The target is a C_GCAxxG_C_C family protein from Leptolinea. Its binding site is a mostly helical surface with a loop running between helices, and the binder is an antibody Fv.

Target sequence: MNRVEKAIALHNSGFGCAQSVISVFCEELGVDPVIGQKMALGMGGGIGRSGEVCGALSGGVMVLGLKNGVSSMDGEANKTVKEKVYDLDQEFLKEFKERNGAIRCNDILGFDMNDPEARTVAKEKGIFSRVCNGCIQNSVEILEKMITR

Starting design: VH: EVQLQESGPSLVKPSQTLSLTCSVTGDSRLLLGWSWIRKFPGNKLEYMGYISTSGSTFYHPSLKSRISITRDTSKNQHYLQLSSVTTEDTATYYCANRYLDYWGEGTLVTVSA VL: DIVLTQSPATLSVTPGDSVSLSCRASQSITKNLHWYQQKSHESPRLLIKYASQLESGIPSRFSGSGSGTDFTLSINSVETEDFGMYFCQQDIPPRYTFGGGTKLEIK

Backbone model:
Amino acid sequence: MNRVEKAIALHNSGFGCAQSVISVFCEELGVDPVIGQKMALGMGGGIGRSGEVCGALSGGVMVLGLKNGVSSMDGEANKTVKEKVYDLDQEFLKEFKERNGAIRCNDILGFDMNDPEARTVAKEKGIFSRVCNGCIQNSVEILEKMITR
Amino acid sequence: EVQLQESGPSLVKPSQTLSLTCSVTGDSRLLLGWSWIRKFPGNKLEYMGYISTSGSTFYHPSLKSRISITRDTSKNQHYLQLSSVTTEDTATYYCANRYLDYWGEGTLVTVSA
Amino acid sequence: DIVLTQSPATLSVTPGDSVSLSCRASQSITKNLHWYQQKSHESPRLLIKYASQLESGIPSRFSGSGSGTDFTLSINSVETEDFGMYFCQQDIPPRYTFGGGTKLEIK
Repeated sequence: MNRVEKAIALHNSGFGCAQSVISVFCEELGVDPVIGQKMALGMGGGIGRSGEVCGALSGGVMVLGLKNGVSSMDGEANKTVKEKVYDLDQEFLKEFKERNGAIRCNDILGFDMNDPEARTVAKEKGIFSRVCNGCIQNSVEILEKMITR
Repeated sequence: EVQLQESGPSLVKPSQTLSLTCSVTGDSRLLLGWSWIRKFPGNKLEYMGYISTSGSTFYHPSLKSRISITRDTSKNQHYLQLSSVTTEDTATYYCANRYLDYWGEGTLVTVSA
Repeated sequence: DIVLTQSPATLSVTPGDSVSLSCRASQSITKNLHWYQQKSHESPRLLIKYASQLESGIPSRFSGSGSGTDFTLSINSVETEDFGMYFCQQDIPPRYTFGGGTKLEIK
């Protein structure tokens, strides 16, 4: 399975969007996937079902941080790394928004994720799986392009 | 149960603004957002855009400068406006929910001088 | 945009025949592929969602299969009410696209 298919399989088995994205990069980046999954869990549902930033986007931001972020006690070195990672985050965010049309779960989905009745209708229609699979696919594809540069 | 019905003019002159209304009856919670689609002569379907339950919109890039989708939740209606129409905008216009499992009956709009 | 290519453009059959309609995506859309029927002077009707899930109220002679880029709608023993246009549609957000359609007509 390629990285996209693996991330989607994780999501279909019950992992959140952010967990699914970060998990398929953890081994290459030298990170225990269990730790990555714990860190990313709360980013699901657009930050705990609030419908804010899409978990596939926030998971990708975490991947960029894992790839490029090294902090130290040297403040000048930290500033340099921070500027680099923020530039990558802005590039990723721009590309994600262009492909998915929005960055907030509620805007991508078209309804309030925290509304129990809407969630029930969406779950019965399989909407969470297919919407998140598209966002996960886009996130992983963008990240693969960015990390090979 | 939910039903969608388009209404508006069937004939619009070039350069005018096309305005359509979609009226929703029944359980609107099943819709999860609202879309407009059009079918050109020759059976080509084009997804025009949507409006979410929070009022956020997405428009097809080719239409972005000319399209507006709005809603009035108190009337259970949503609206399409397409400005500066040409004969190439002649199509049957459908309203639907965001996920395209509920469709209106469609209304033919002809753009002709 | 993700391009959906449907084939054949027209399929002429006798009632009772079994047929398969093809939809091919320009890139992987996993299972985010839906099938619609549109008869003359009617709106599109959802038949199959998520590549293979039959919509409620659709006859069991319709079935769907495929994943990734290659998808098939099958009609086992075509009935006279089945003639019309068939469209595939992908919904990798937010830019939904439709295939060009297959016309199923009586031979």

Binder residues carry HC (heavy chain) or LC (light chain), and all others are the target's. Numbering is sequential along each chain. At the start, the HC covers the loop around Gly110 and a nonpolar patch including Phe111 and Val121, while the LC surrounds Arg130.

All structures and binding changes here are computed, not measured. Each variant is made from the best design so far, the incumbent, and compared with it.

## LC P93I

What happens when isoleucine replaces LC Pro93 in CDR-L3?

Predicted binding is far stronger, and this variant becomes the incumbent. The proline rests on Val131, whereas the isoleucine lies against Arg99. LC Ile92 gains contact with Gln137, while HC Leu30 loosens from Val121 and LC Pro94 from Gly101. Removing proline's ring may let the loop settle more favorably.

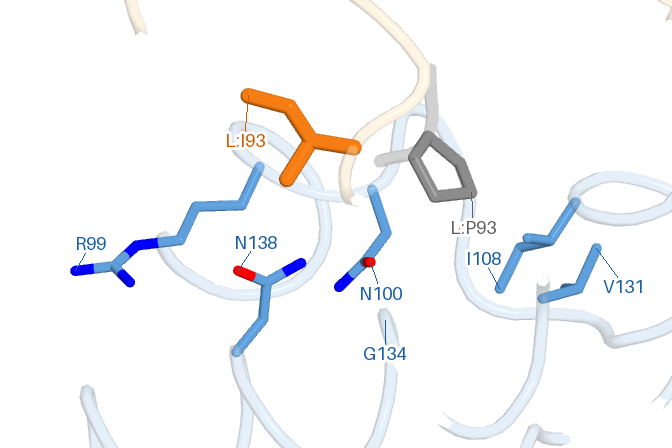
LC P93I is shown with the old side chain gray, the new one orange, and target residues including Arg99 and Val131 blue. Dashes in these pictures mark polar contacts in a single prediction; the text counts only contacts that most of the models share.

## HC Y50L and LC I92M

How does leucine at HC 50 fare alongside methionine at LC 92?

The variant ranks far worse, so the incumbent stays. Beforehand, HC Tyr50 hydrogen-bonds to the Asp107 backbone and LC Ile92 touches Gly134 and Gln137. The new complex cannot be modelled reliably. Leucine lacks tyrosine's hydroxyl, but either mutation could be responsible.

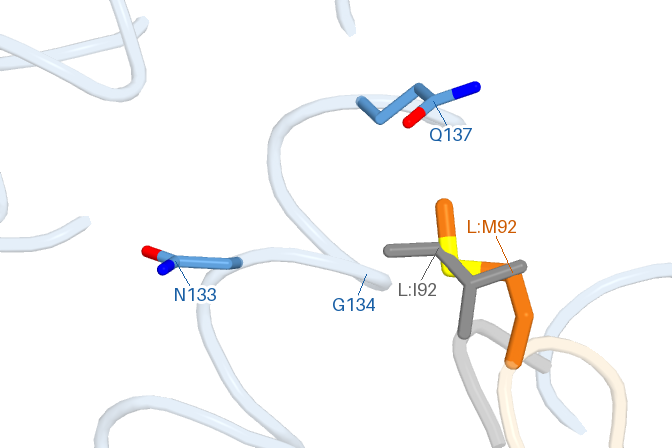
LC I92M is shown with target Asn133, Gly134 and Gln137.

## HC L30W

What does tryptophan do in place of HC Leu30 in CDR-H1?

The modelled interaction gets weaker, and the mutation is dropped. Leucine only grazes Val121 and Lys125, while tryptophan covers Glu117, Ala118 and Val121. HC Ser54 gains a hydrogen bond to Asp107, but HC Arg29 loses its packing against Glu117, as does HC Leu32 against Ala118 and Val121. The large ring seems to displace its own neighbors.

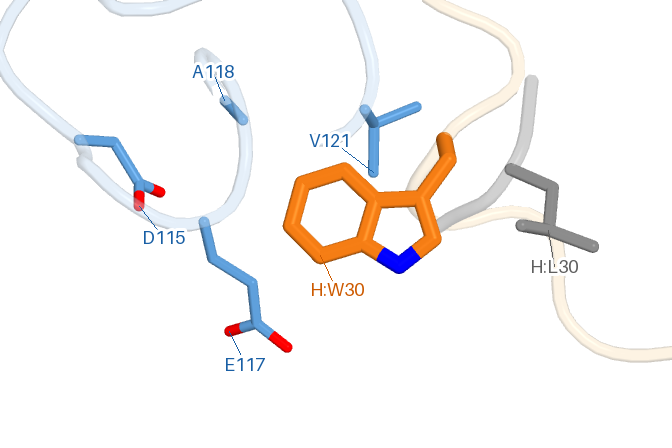
HC L30W appears beside target Glu117, Ala118 and Val121.

## HC L32Q and HC Y99W

What follows from glutamine at HC 32 and tryptophan at HC 99?

Predicted affinity falls sharply, and neither is kept. In the incumbent, HC Leu32 nestles among Phe111, Ala118, Val121 and Ala122. HC Tyr99 lies against Ile127 and Val131 and hydrogen-bonds to the Leu109 backbone. The variant has no dependable placement. A polar amide may suit the nonpolar patch poorly, or tryptophan may not fit tyrosine's niche.

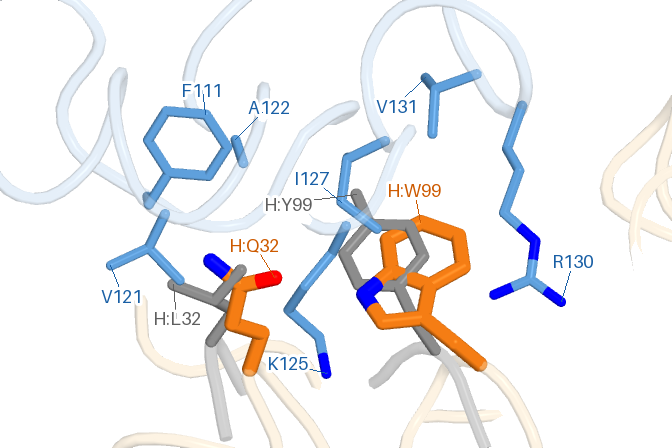
HC L32Q and Y99W are shown with target residues including Phe111, Val121, Ile127 and Val131.

## HC F58L and LC I92V

How do smaller nonpolar side chains perform at HC 58 and LC 92?

Predicted affinity rises, and both mutations enter the incumbent. HC Leu58 settles against Gly101, which phenylalanine only brushes. LC Val92 gives up isoleucine's contact with Gly134, keeps Gln137 and adds a backbone hydrogen bond to Asn138. LC Thr30 also gains a hydrogen bond to Gln137. Less bulk may allow closer seating, though neither mutation can be credited alone.

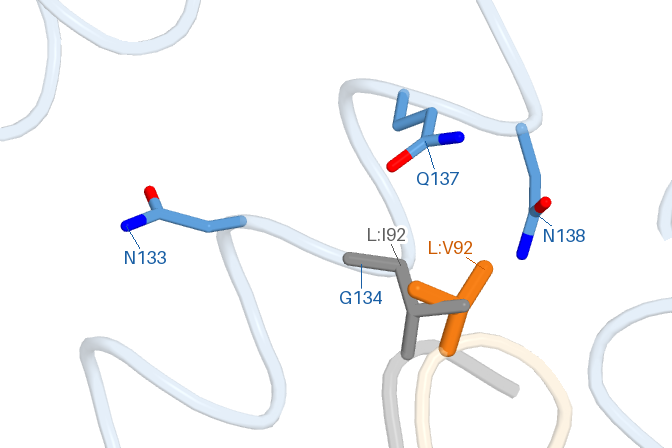
LC I92V is drawn with target Gly134, Gln137 and Asn138.

## LC D91Y

What is the effect of exchanging LC Asp91 for tyrosine?

The variant is a far poorer predicted binder and is set aside. This CDR-L3 aspartate forms a salt bridge with Arg130, and with tyrosine no trustworthy arrangement emerges. Losing the complementary charge is a likely cause, perhaps compounded by the ring's bulk.

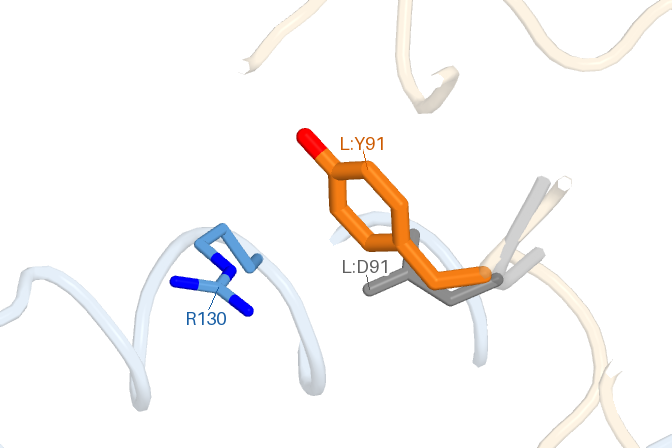
LC D91Y is shown with target Arg130.

## HC S56R

What does arginine bring to HC 56 in CDR-H2?

Predicted binding is essentially unchanged, so the incumbent stands. Serine scarcely reaches Asp107, whereas arginine lies against it and forms a salt bridge. However, HC Tyr50 loses its hydrogen bond to the Asp107 backbone, which may cancel the gain.

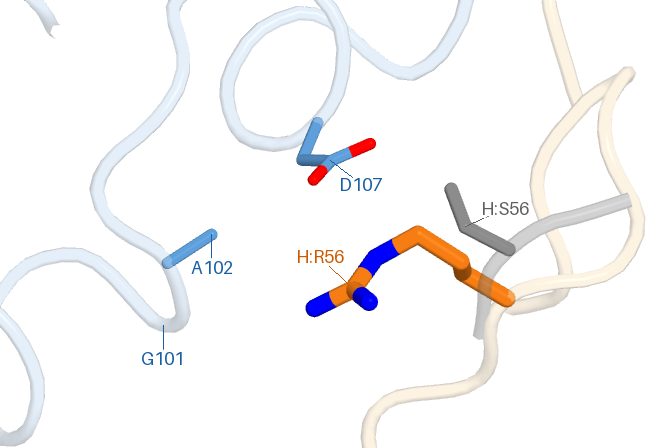
HC S56R appears with target Gly101, Ala102 and Asp107.

## LC T30D

How does aspartate compare with threonine at LC 30 in CDR-L1?

The modelled interaction gets much weaker, and threonine stays. It touches Ile8 and Gln137 and hydrogen-bonds to the latter, while aspartate holds no lasting contact. Threonine's methyl and hydroxyl groups probably match this partly nonpolar spot better than a charge that prefers water.

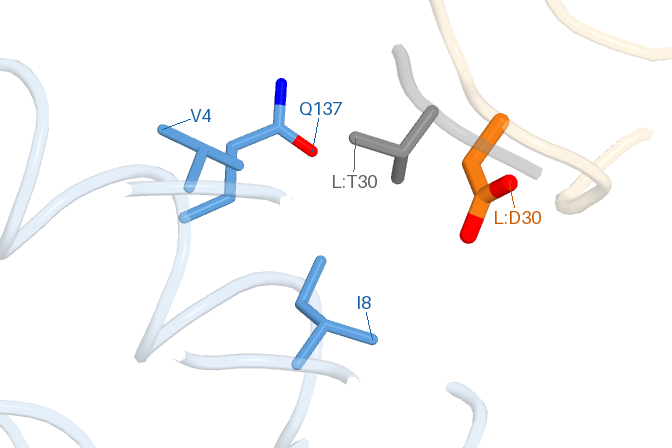
LC T30D is drawn beside target Val4, Ile8 and Gln137.

## LC S28Y

What happens with tyrosine at LC 28, in the same loop?

The variant ranks worse and is not kept. The backbone hydrogen bond to Gln137 persists, and tyrosine adds contact with Val4 and Glu5, hydrogen-bonding to the latter. Meanwhile LC Thr30 loses its hydrogen bond to Gln137, a loss that may outweigh the new contacts.

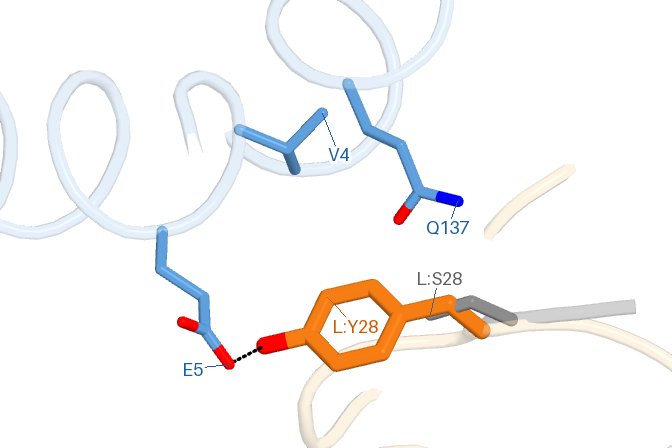
LC S28Y is shown with target Val4, Glu5 and Gln137.

## HC T53N and LC I93E

Where does a variant with asparagine at HC 53 and glutamate at LC 93 rank?

It ranks far worse, leaving the incumbent in place. HC Asn53 keeps the backbone-to-backbone hydrogen bond with Gly110 but loses threonine's contact with Phe111. LC Glu93 trades packing against Arg99 for a salt bridge. HC Arg98 gains a hydrogen bond to the Leu109 backbone, but HC Tyr50 loses its bond to Asp107 and LC Val92 leaves Gln137. The polar gains may not repay these losses, though each mutation's share is unknown.

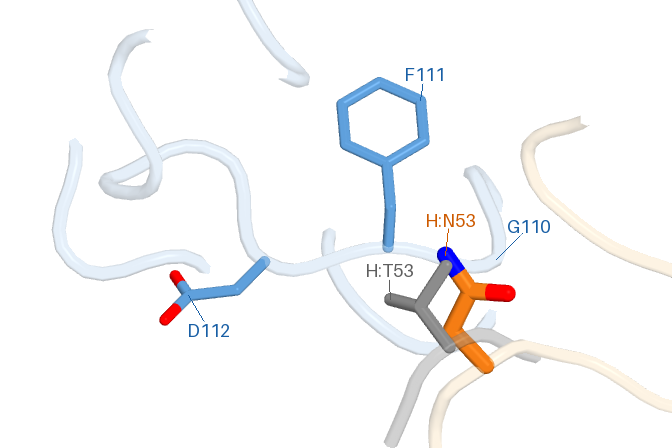
HC T53N appears beside target Gly110, Phe111 and Asp112.

## LC I29Y

What comes of replacing LC Ile29 with tyrosine?

Predicted binding is far weaker, so isoleucine remains. Both residues only skim Gln137, and the losses lie elsewhere. LC Tyr50 loses its hydrogen bond to Asn133, and LC Val92 loses its Gln137 contact and its bond to Asn138. The isoleucine may support CDR-L1 from within, where a larger ring could disturb neighboring loops.

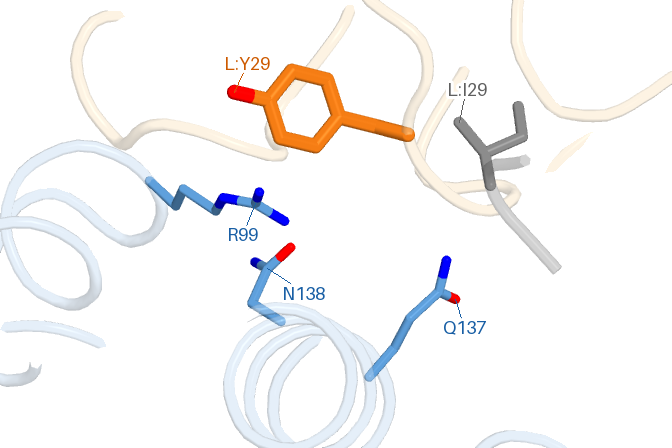
LC I29Y is drawn with target Arg99, Gln137 and Asn138.

## HC R98T and LC S28N

How does threonine at HC 98 combine with asparagine at LC 28?

Predicted affinity falls steeply, and the pair is discarded. HC Arg98 in CDR-H3 hydrogen-bonds to the Ile108 backbone, whereas threonine, probably too short, makes no consistent contact. LC Asn28 keeps serine's backbone bond to Gln137, but hydrogen bonds from LC Thr30 to Gln137 and LC Tyr50 to Asn133 disappear. Both mutations could contribute.

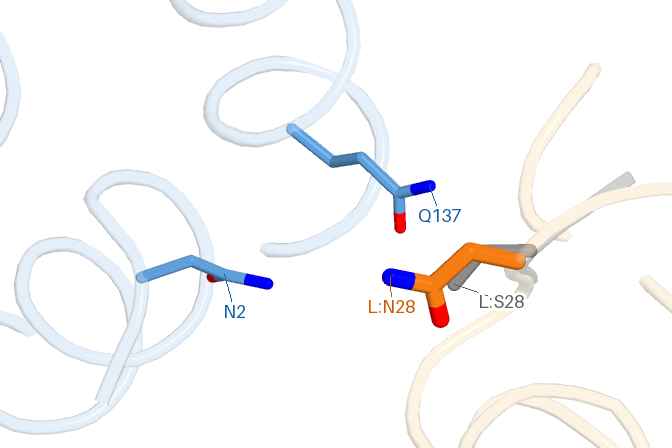
LC S28N is shown with target Asn2 and Gln137.

## HC L30T and LC R95M

What results from threonine at HC 30 and methionine at LC 95?

This is a much poorer predicted binder, and the incumbent holds. There, HC Leu30 leans on Val121 and LC Arg95 hydrogen-bonds to the Glu98 backbone. Threonine offers less nonpolar surface and methionine's side chain cannot donate that bond, but the variant's structure is too uncertain to confirm either explanation.

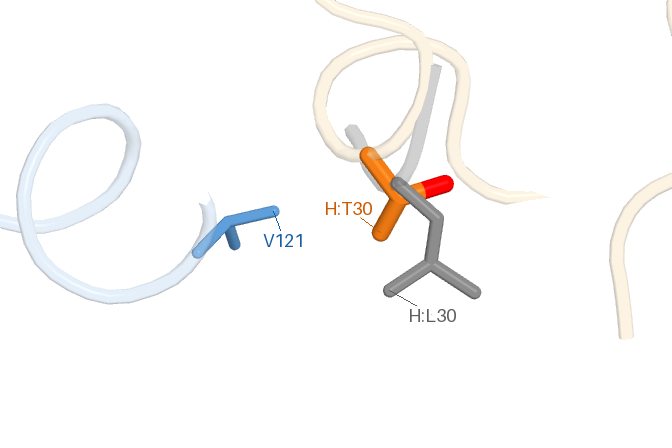
HC L30T appears with target Val121.

## HC S52R and HC Y102F

What do arginine at HC 52 and phenylalanine at HC 102 do together?

The variant ranks about the same and is not carried forward. Serine touches Gly110, while arginine also lies along Asp107 and hydrogen-bonds to the Gly101 and Asp107 backbones. As with HC S56R, HC Tyr50 loses its bond to Asp107, suggesting another even trade. Either ring at HC 102 hardly meets Lys125.

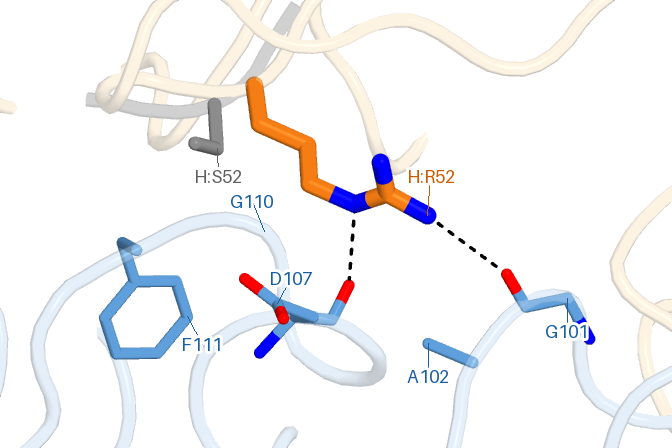
HC S52R is drawn with target Gly101, Asp107 and Gly110.

## LC P94A

What happens when alanine replaces LC Pro94 in CDR-L3?

The modelled interaction gets stronger, making this variant the incumbent. Alanine keeps proline's contact with Asn100 and adds a backbone-to-backbone hydrogen bond with Arg99. Unlike proline, alanine has a backbone NH to donate, which plausibly explains the gain.

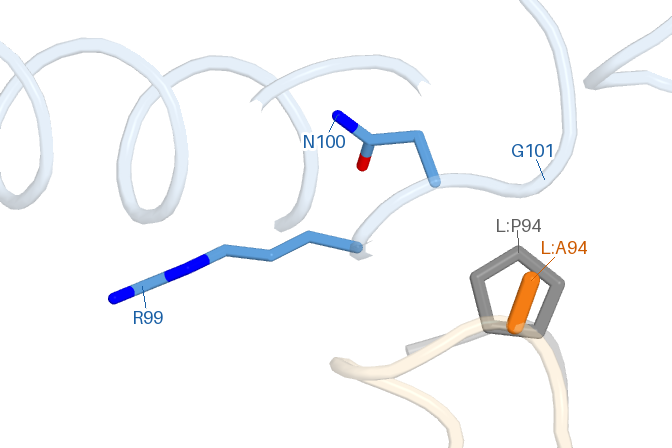
LC P94A is shown with target Arg99, Asn100 and Gly101.

## The resulting design

The best design carries HC F58L with LC I92V, P93I and P94A. It ranks far better than the start, and its interface is predicted with confidence.

Final design: VH: EVQLQESGPSLVKPSQTLSLTCSVTGDSRLLLGWSWIRKFPGNKLEYMGYISTSGSTLYHPSLKSRISITRDTSKNQHYLQLSSVTTEDTATYYCANRYLDYWGEGTLVTVSA VL: DIVLTQSPATLSVTPGDSVSLSCRASQSITKNLHWYQQKSHESPRLLIKYASQLESGIPSRFSGSGSGTDFTLSINSVETEDFGMYFCQQDVIARYTFGGGTKLEIK

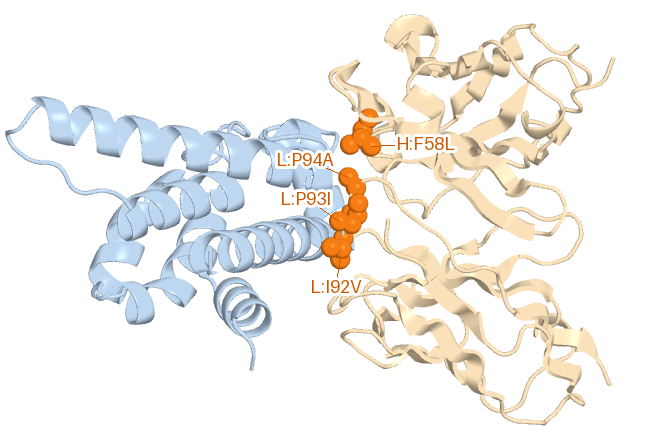
The whole final complex is shown with the target pale blue, the binder pale orange, and side chains that differ from the start as orange spheres.

## What this target wants

In CDR-L3, the predictions favor isoleucine at LC 93 and alanine at LC 94 over prolines, facing Arg99 and Asn100. They also favor compact LC Val92 paired with HC Leu58. LC Asp91 supplies a negative charge for Arg130, LC Thr30 suits Ile8 and Gln137, and LC Ile29 appears to support the loops.

On the HC, the favored designs keep aliphatic HC Leu30 and HC Leu32 at the patch around Val121. HC Tyr50, HC Thr53, HC Arg98 and HC Tyr99 hydrogen-bond to the target backbone from Asp107 to Gly110, though these positions change only in paired mutations, so their individual importance is inferred.

The predictions disfavor large aromatics at HC 30 and at LC 28, 29 and 91, as well as aspartate at LC 30. They show no benefit from added contacts that come at the expense of the hydrogen bonds made by HC Tyr50 or LC Thr30.